The starting design is an 85-residue helical minibinder set against a thioredoxin family protein from Betaproteobacteria. Both the structures and the binding outcomes described here are computed, not measured.

Target sequence: MNHAPQGDLAPVTVVCLCAEWCGVCRDYVQAFRQVQERIPHARMIWIDVEDEADLLHPLEVENFPTVLIAVDGRPRFFGPLRPQLETLERLIRAQMTAADPSPLSDRSVSELADRILAAKART

Starting binder: MSVGILEREIVEELVDERLEELVREGVSAEATYALQMEVLEEALRRVREIAGDRLSERERSLGPQRARLIFKHVLKEKLEERRSQ

In silico complex, binder last:
């Protein structure tokens, strides 16, 4: 009998910050959706920075795509990413399996993660 | 068509009109800033002419920030395209 409950898997949230006027972003949506299929445990959230400006304030994102990864509600990665499917998939899997995970200490990123998780939790 | 896409199209047109002159003068911080100011002023004016009565108050207040960001991205893309020729 397996004593480890399967509900112990840490929730993983992956957020892409993008803008619809950016051609790279329009091309990247398909890759983002495909990664969701490859990693069904991860909760993938696409945010348009102009539609969600109040949610992102005061943080300003100038490079697209910018990705935030949180594991168990704690941010593990925040930064621009090359818009490639394999890059994103490897990054997510690395955060999920890190032997020595060090959460980010940047307070503005932690506060952003908290706001996003709260805003998207009930959908 | 979103305001961001409309604004991007206008900025792209304005940059294209001035790109050869900018490159010929030598791409410098001063020349880039001057072009940015001219493009932003004209782009915001054209967006207001085309879509002004359909803009929400929030869309109007975010316009200058969006135009600045769009200009930076468009110029970078255009200069990279020229370097790859």
């Amino acid at each position: 009998m397996n004593h480890a409950p399967q509900g112990d898997l840490a929730p993983v949230t992956v957020v892409c910050l993008c803008a619809e006027w950016c051609g790279v972003c329009r091309d990247y949506v398909q890759a983002f959706r495909q990664v969701q299929e490859r990693i069904p445990h991860a909760r993938m959230i696409w945010i348009d920075v102009e539609d969600e400006a109040d949610l992102l304030h005061p943080l300003e994102v100038e490079n697209f795509p910018t990705v935030l990864i949180a594991v168990d509600g704690r941010p593990r990665f925040f930064g621009p990413l090359r818009p490639q499917l394999e890059t994103l998939e490897r990054l997510i899997r690395a955060q999920m399996t890190a032997a020595d995970p060090s959460p980010l200490s940047d307070r503005s990123v932690s506060e952003l993660a908290d706001r996003i998780l709260a805003a998207k939790a009930r959908t | 068509m979103s305001v961001g896409i409309l604004e991007r199209e206008i900025v792209e047109e304005l940059v294209d009109e001035r790109l050869e002159e900018l490159v010929r003068e030598g791409v410098s911080a001063e020349a880039t800033y001057a072009l940015q100011m001219e493009v932003l002023e004209e782009a915001l004016r054209r967006v207001r002419e085309i879509a002004g009565d359909r803009l929400s108050e929030r869309e109007r207040s975010l316009g200058p920030q969006r135009a600045r960001l769009i200009f930076k991205h468009v110029l970078k893309e255009k200069l990279e395209e020229r370097r790859s020729q």

The binder's helix 4 lies across the target's W21, a loop tryptophan, with L69, I70 and H73 against its ring. H73 also meets target F64 and hydrogen-bonds to the backbone of E62, which L69 touches too. From helix 1, R8 contacts target W21 and I5 rests on E20. Binder R66 and R58 form salt bridges with target E50 and D54, respectively.

Each variant is built on the current lead, initially this design, and compared with it. Mutations always refer to the binder.

Should I prioritize L62I with R66M and I70T when choosing which binders to make?

Prediction: No, expected binding falls sharply, and no reliable pose emerges. L62, in helix 3, only grazes target A53. Methionine cannot reproduce R66's salt bridge to target E50, and threonine offers target W21 less nonpolar surface than I70. Either loss could matter.

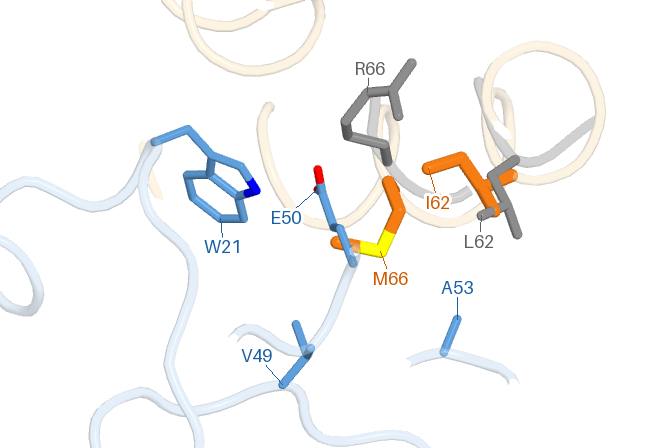
R66M and L62I, laid onto the earlier pose near target W21, E50 and A53, with old side chains gray, new ones orange and target residues blue. Throughout, dashed lines are the polar contacts of just the one model drawn; the text counts only contacts that most of the models share.

What does Y33E with A43S do to binding?

Prediction: It enhances binding, and this variant becomes the current lead. Both positions lie in helix 2 and become more polar. Neither holds a steady target contact before or after, so contacts do not explain the gain.

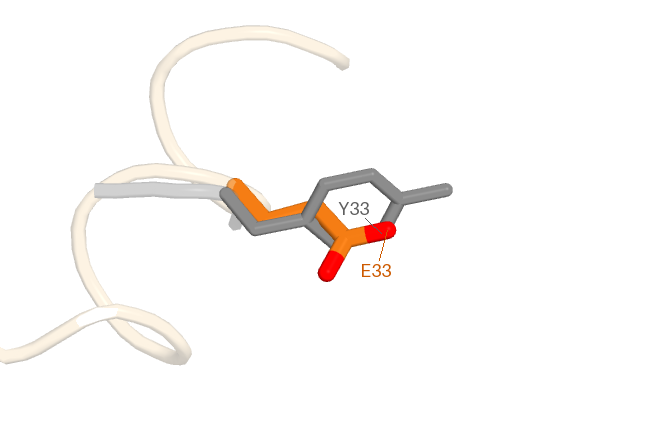
Y33E, with no target residue close enough to draw.

If R8F, L44R and Q65L were made, would binding suffer?

Prediction: No, it would improve, and all three are carried forward. F8 still packs on target W21, now offering one aromatic ring to another. In helix 4, L65 reaches target E60, where glutamine had no steady contact. Binder R68 gains a salt bridge to E60, L69 shifts from target E62 to E60, and K72 meets E62. Position 44, in helix 2, stays off the interface. No single mutation can take the credit.

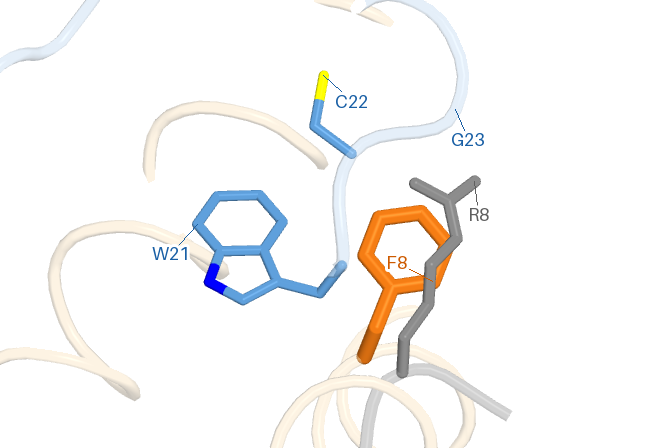
R8F beside target W21, C22 and G23.

Does F8S with R66S strengthen binding?

Prediction: No, binding gets much weaker, with no dependable pose. Serine is small and uncharged, so it probably replaces neither F8's ring against target W21 nor R66's charge at target E50.

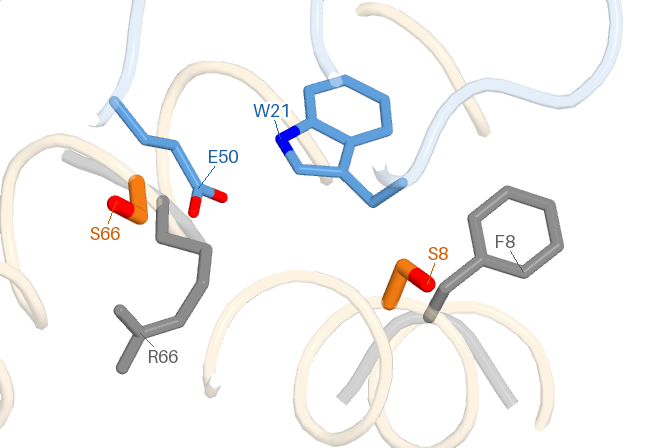
R66S and F8S near target W21 and E50.

Is the variant with I5V, R66K and L69I an upgrade or a downgrade?

Prediction: A downgrade. K66 keeps the salt bridge to target E50, and V5 packs on W21, which I5 only brushes. The branched I69 stays on W21 but trades target E60 for V49 and F64. Binder L65 also leaves E60, for A53 and H57, while L62 meets D54. Drifting from E60 may be the cost.

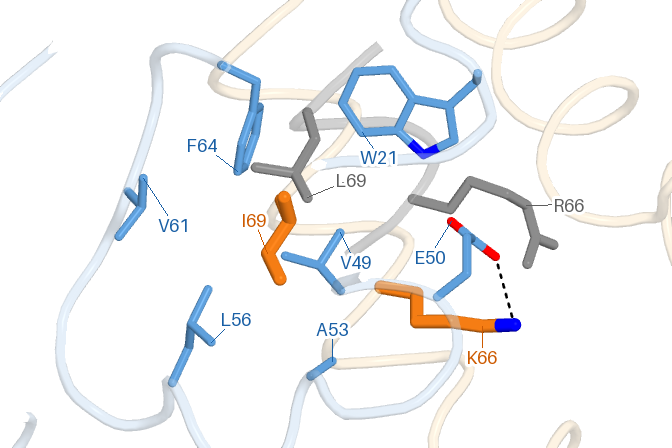
L69I and R66K among target W21, V49, E50 and F64.

Are R68N, I70L and K76Y together likely to make the binder stickier?

Prediction: No, likely far less sticky, and the pose is uncertain. In helix 4 of the current lead, R68 pairs with target E60, I70 packs on W21 and K76 hydrogen-bonds to N63. Removing positive charges beside an acidic loop plausibly hurts, though the reshaped side chain at 70 may contribute.

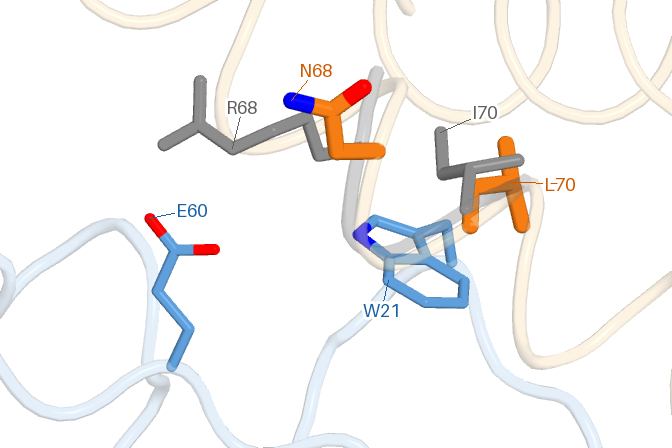
I70L and R68N, laid onto the earlier pose near target W21 and E60.

Should I prioritize I5V with L65N?

Prediction: No, expected binding drops steeply. V5 skims target E20, W21 and R26 just as I5 does. The polar N65, however, loses leucine's contact with target E60, and binder L69 comes off W21. This suggests that L65 helps seat helix 4, although its role is not isolated.

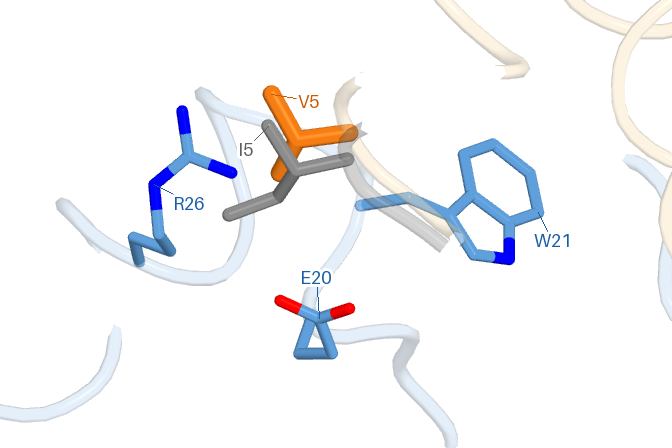
I5V near target E20, W21 and R26.

Explain what F8Y, R58V and L69M do to binding.

Prediction: They impair it severely, leaving no trustworthy pose. Valine cannot supply the bonds that R58, in helix 3, makes to target D54 and the D51 backbone. Tyrosine adds a hydroxyl to the ring against target W21, and methionine puts a more flexible chain where L69 meets W21 and E60. Their effects cannot be separated.

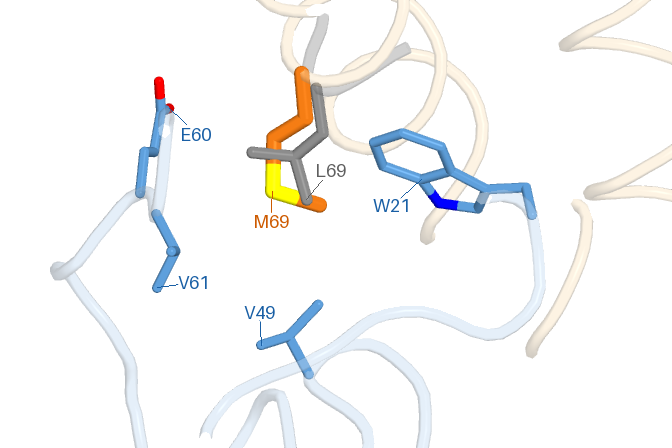
L69M near target W21, V49, E60 and V61.

If G4R, H73D and K76Q were made, would binding suffer?

Prediction: Yes, badly, and the model finds no convincing placement. Arginine adds bulk in helix 1, where G4 sits just within reach of target E20 and W21. Aspartate replaces H73's ring on W21 with a negative charge, probably unwelcome on this acidic surface. Glutamine might still hydrogen-bond to target N63 but lacks K76's charge.

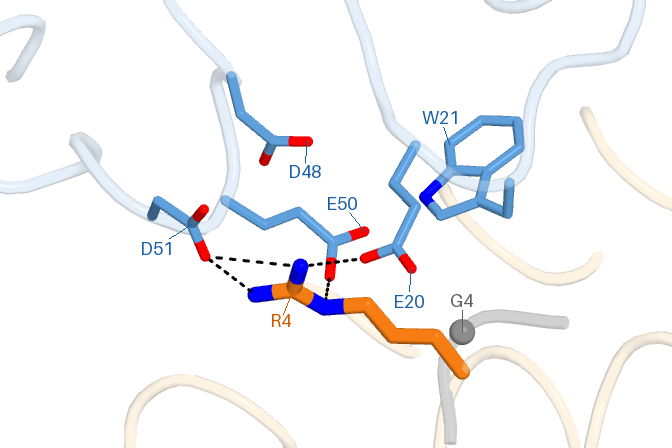
G4R near target E20, W21, D48 and E50.

Does S2M with I5T strengthen binding?

Prediction: No, it gets weaker. S2, in the binder's opening loop, hydrogen-bonds to target E20, whereas methionine only rests against it. T5 retains a faint touch on target W21. The lost hydrogen bond is a reasonable suspect.

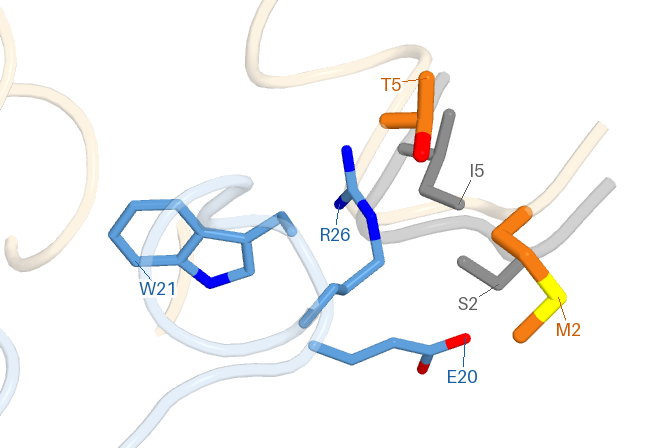
I5T and S2M near target E20, W21 and R26.

Is R58I with K72E an upgrade or a downgrade?

Prediction: A large downgrade, without a credible pose. Isoleucine gives up R58's bonds to target D51 and D54. Glutamate reverses the charge of K72, in helix 4, likely turning its salt bridge with target E62 into repulsion.

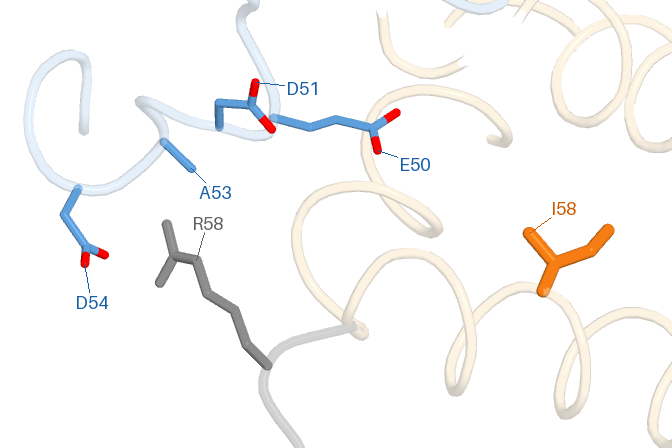
R58I, laid onto the earlier pose near target E50, D51 and D54.

Is S2R with R66Y likely to make the binder stickier?

Prediction: No, likely much less sticky, and no pose is well supported. Arginine could in principle pair with target E20, but it is far bulkier than the serine bonded there. Tyrosine, meanwhile, cannot form R66's salt bridge with target E50.

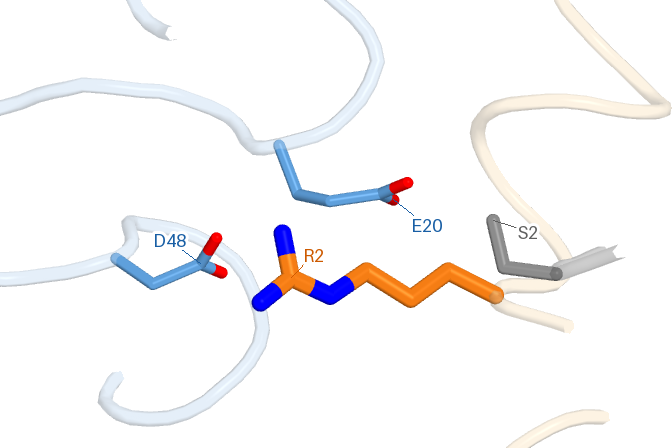
S2R, laid onto the earlier pose near target E20 and D48.

Should I prioritize R58W with L62Y and L69A?

Prediction: No, expected binding falls a long way, and the placement becomes doubtful. Large rings replace R58, which pairs with target D54, and L62, which lies against E50. Alanine removes most of L69's surface for target W21 and E60. Lost charge, crowding and a cavity are all possible causes.

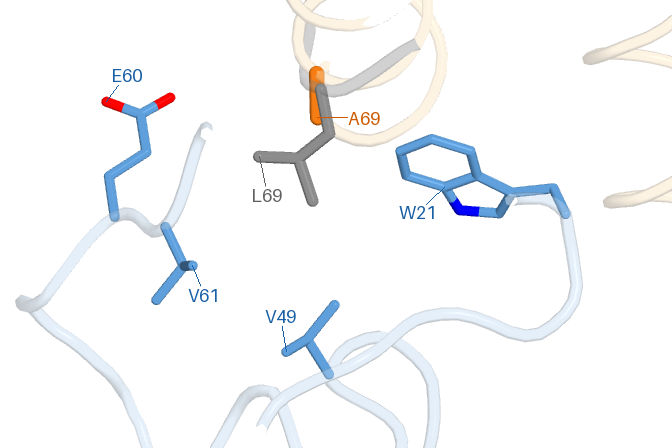
L69A near target W21, V49, E60 and V61.

What does S2I with R66A do to binding?

Prediction: It greatly impairs binding, and no clear pose remains. Both new side chains are nonpolar, so neither can replace the polar link to its target glutamate, from S2 to E20 or from R66 to E50.

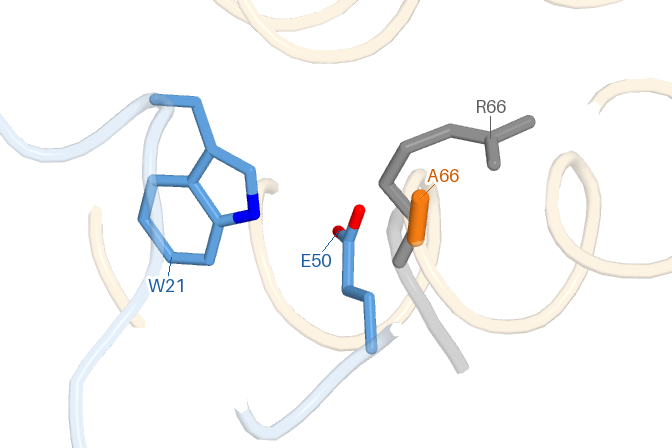
R66A near target W21 and E50.

If F8Y, R66Q and L69I were made, would binding suffer?

Prediction: No, it would hold about steady, but in a different pose, and the current lead is kept. Y8 leaves target W21 and grazes P80 and L81. Q66 moves from target E50 to F78 and G79, while I69 lies on F78 and L104. Since this is another surface, the tie does not show that the original site tolerates these mutations.

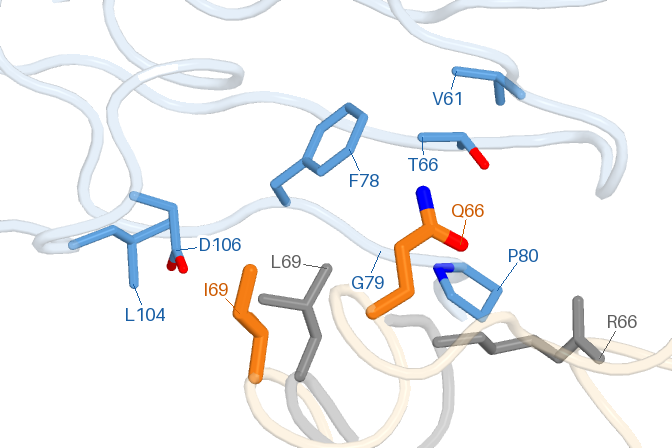
R66Q and L69I near target F78, G79 and L104, with the old binder laid onto the new pose.

Does M1Q with T32I strengthen binding?

Prediction: Yes, and this variant becomes the current lead. Position 1, at the binder's tip, and position 32, in helix 2, make no lasting target contact in either form. The contacts offer no explanation.

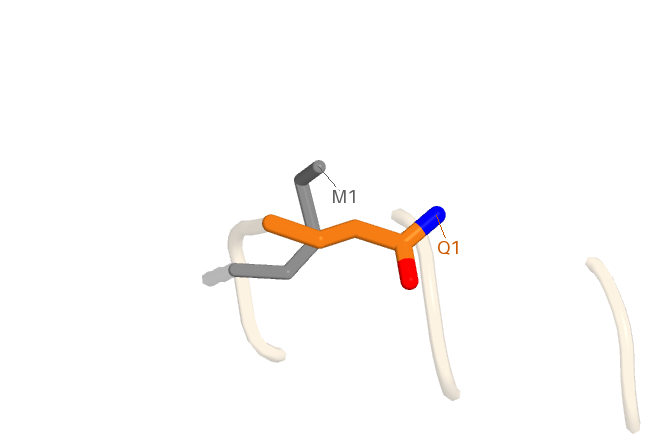
M1Q, with no target residue in drawing range.

Is the variant with I5T, E7M and L40V an upgrade or a downgrade?

Prediction: An upgrade, and all three are kept. T5 only skims target E20, W21 and R26, where I5 in the current lead packs on E20 and W21. Positions 7 (helix 1) and 40 (helix 2) remain off the interface. Binder R58 exchanges its backbone hydrogen bond at target D51 for a salt bridge, and K76 gains one with E62, which may explain the improvement. I5T also appears in the losing variant with S2M, so its own effect is unclear.

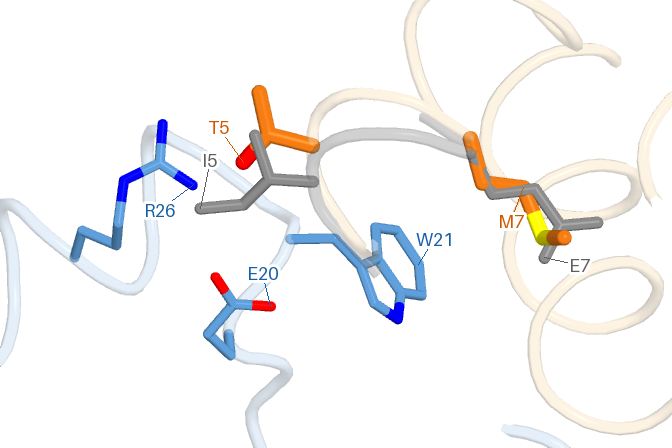
I5T and E7M near target E20, W21 and R26.

Is R24A with V27L likely to make the binder stickier?

Prediction: No, likely far less sticky, with no secure pose. Neither R24, in helix 1, nor V27, in the following loop, steadily touches the target. Contacts do not account for the loss, though the binder's own fold may be affected.

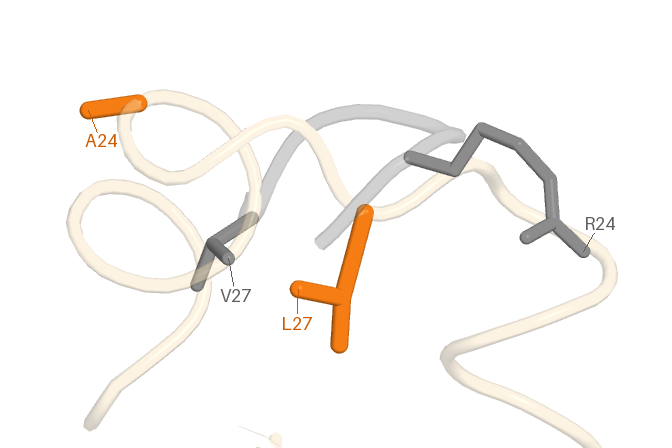
R24A and V27L, laid onto the earlier pose, with no target residue near enough to draw.

The best design overall carries M1Q, I5T, E7M, R8F, T32I, Y33E, L40V, A43S, L44R and Q65L. It is predicted to bind far better than the start, and its interface is modeled with confidence.

Final binder: QSVGTLMFEIVEELVDERLEELVREGVSAEAIEALQMEVVEESRRRVREIAGDRLSERERSLGPLRARLIFKHVLKEKLEERRSQ

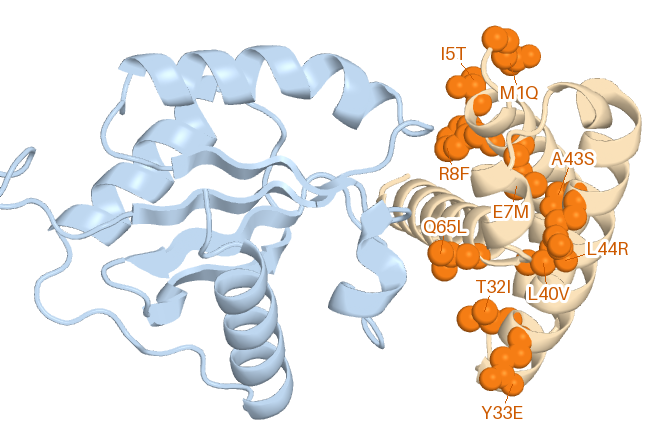
The final complex, with the target pale blue, the binder pale orange and side chains that differ from the start as orange spheres.

The predictions favor a binder that surrounds target W21 with rings and nonpolar side chains, here F8, L69, I70 and H73. H73 also reaches target F64 and the E62 backbone. Around this center, the acidic target favors long, positively charged side chains: R58 for E50 and D51, R66 for E50, R68 and K72 for E60, and K76 for E62, with a hydrogen bond to N63. A small hydrogen-bonding residue at binder position 2 suits target E20, and L62 rests on E50. Leucine also appears preferable to asparagine at 65, although it is not among the final design's main contacts.

The predictions argue against removing or reversing those positive charges, shrinking the side chains on W21, or replacing S2 with something bulky. Positions away from the interface can shift the outcome in either direction. Because every variant combines mutations, these preferences are inferences from the overall pattern.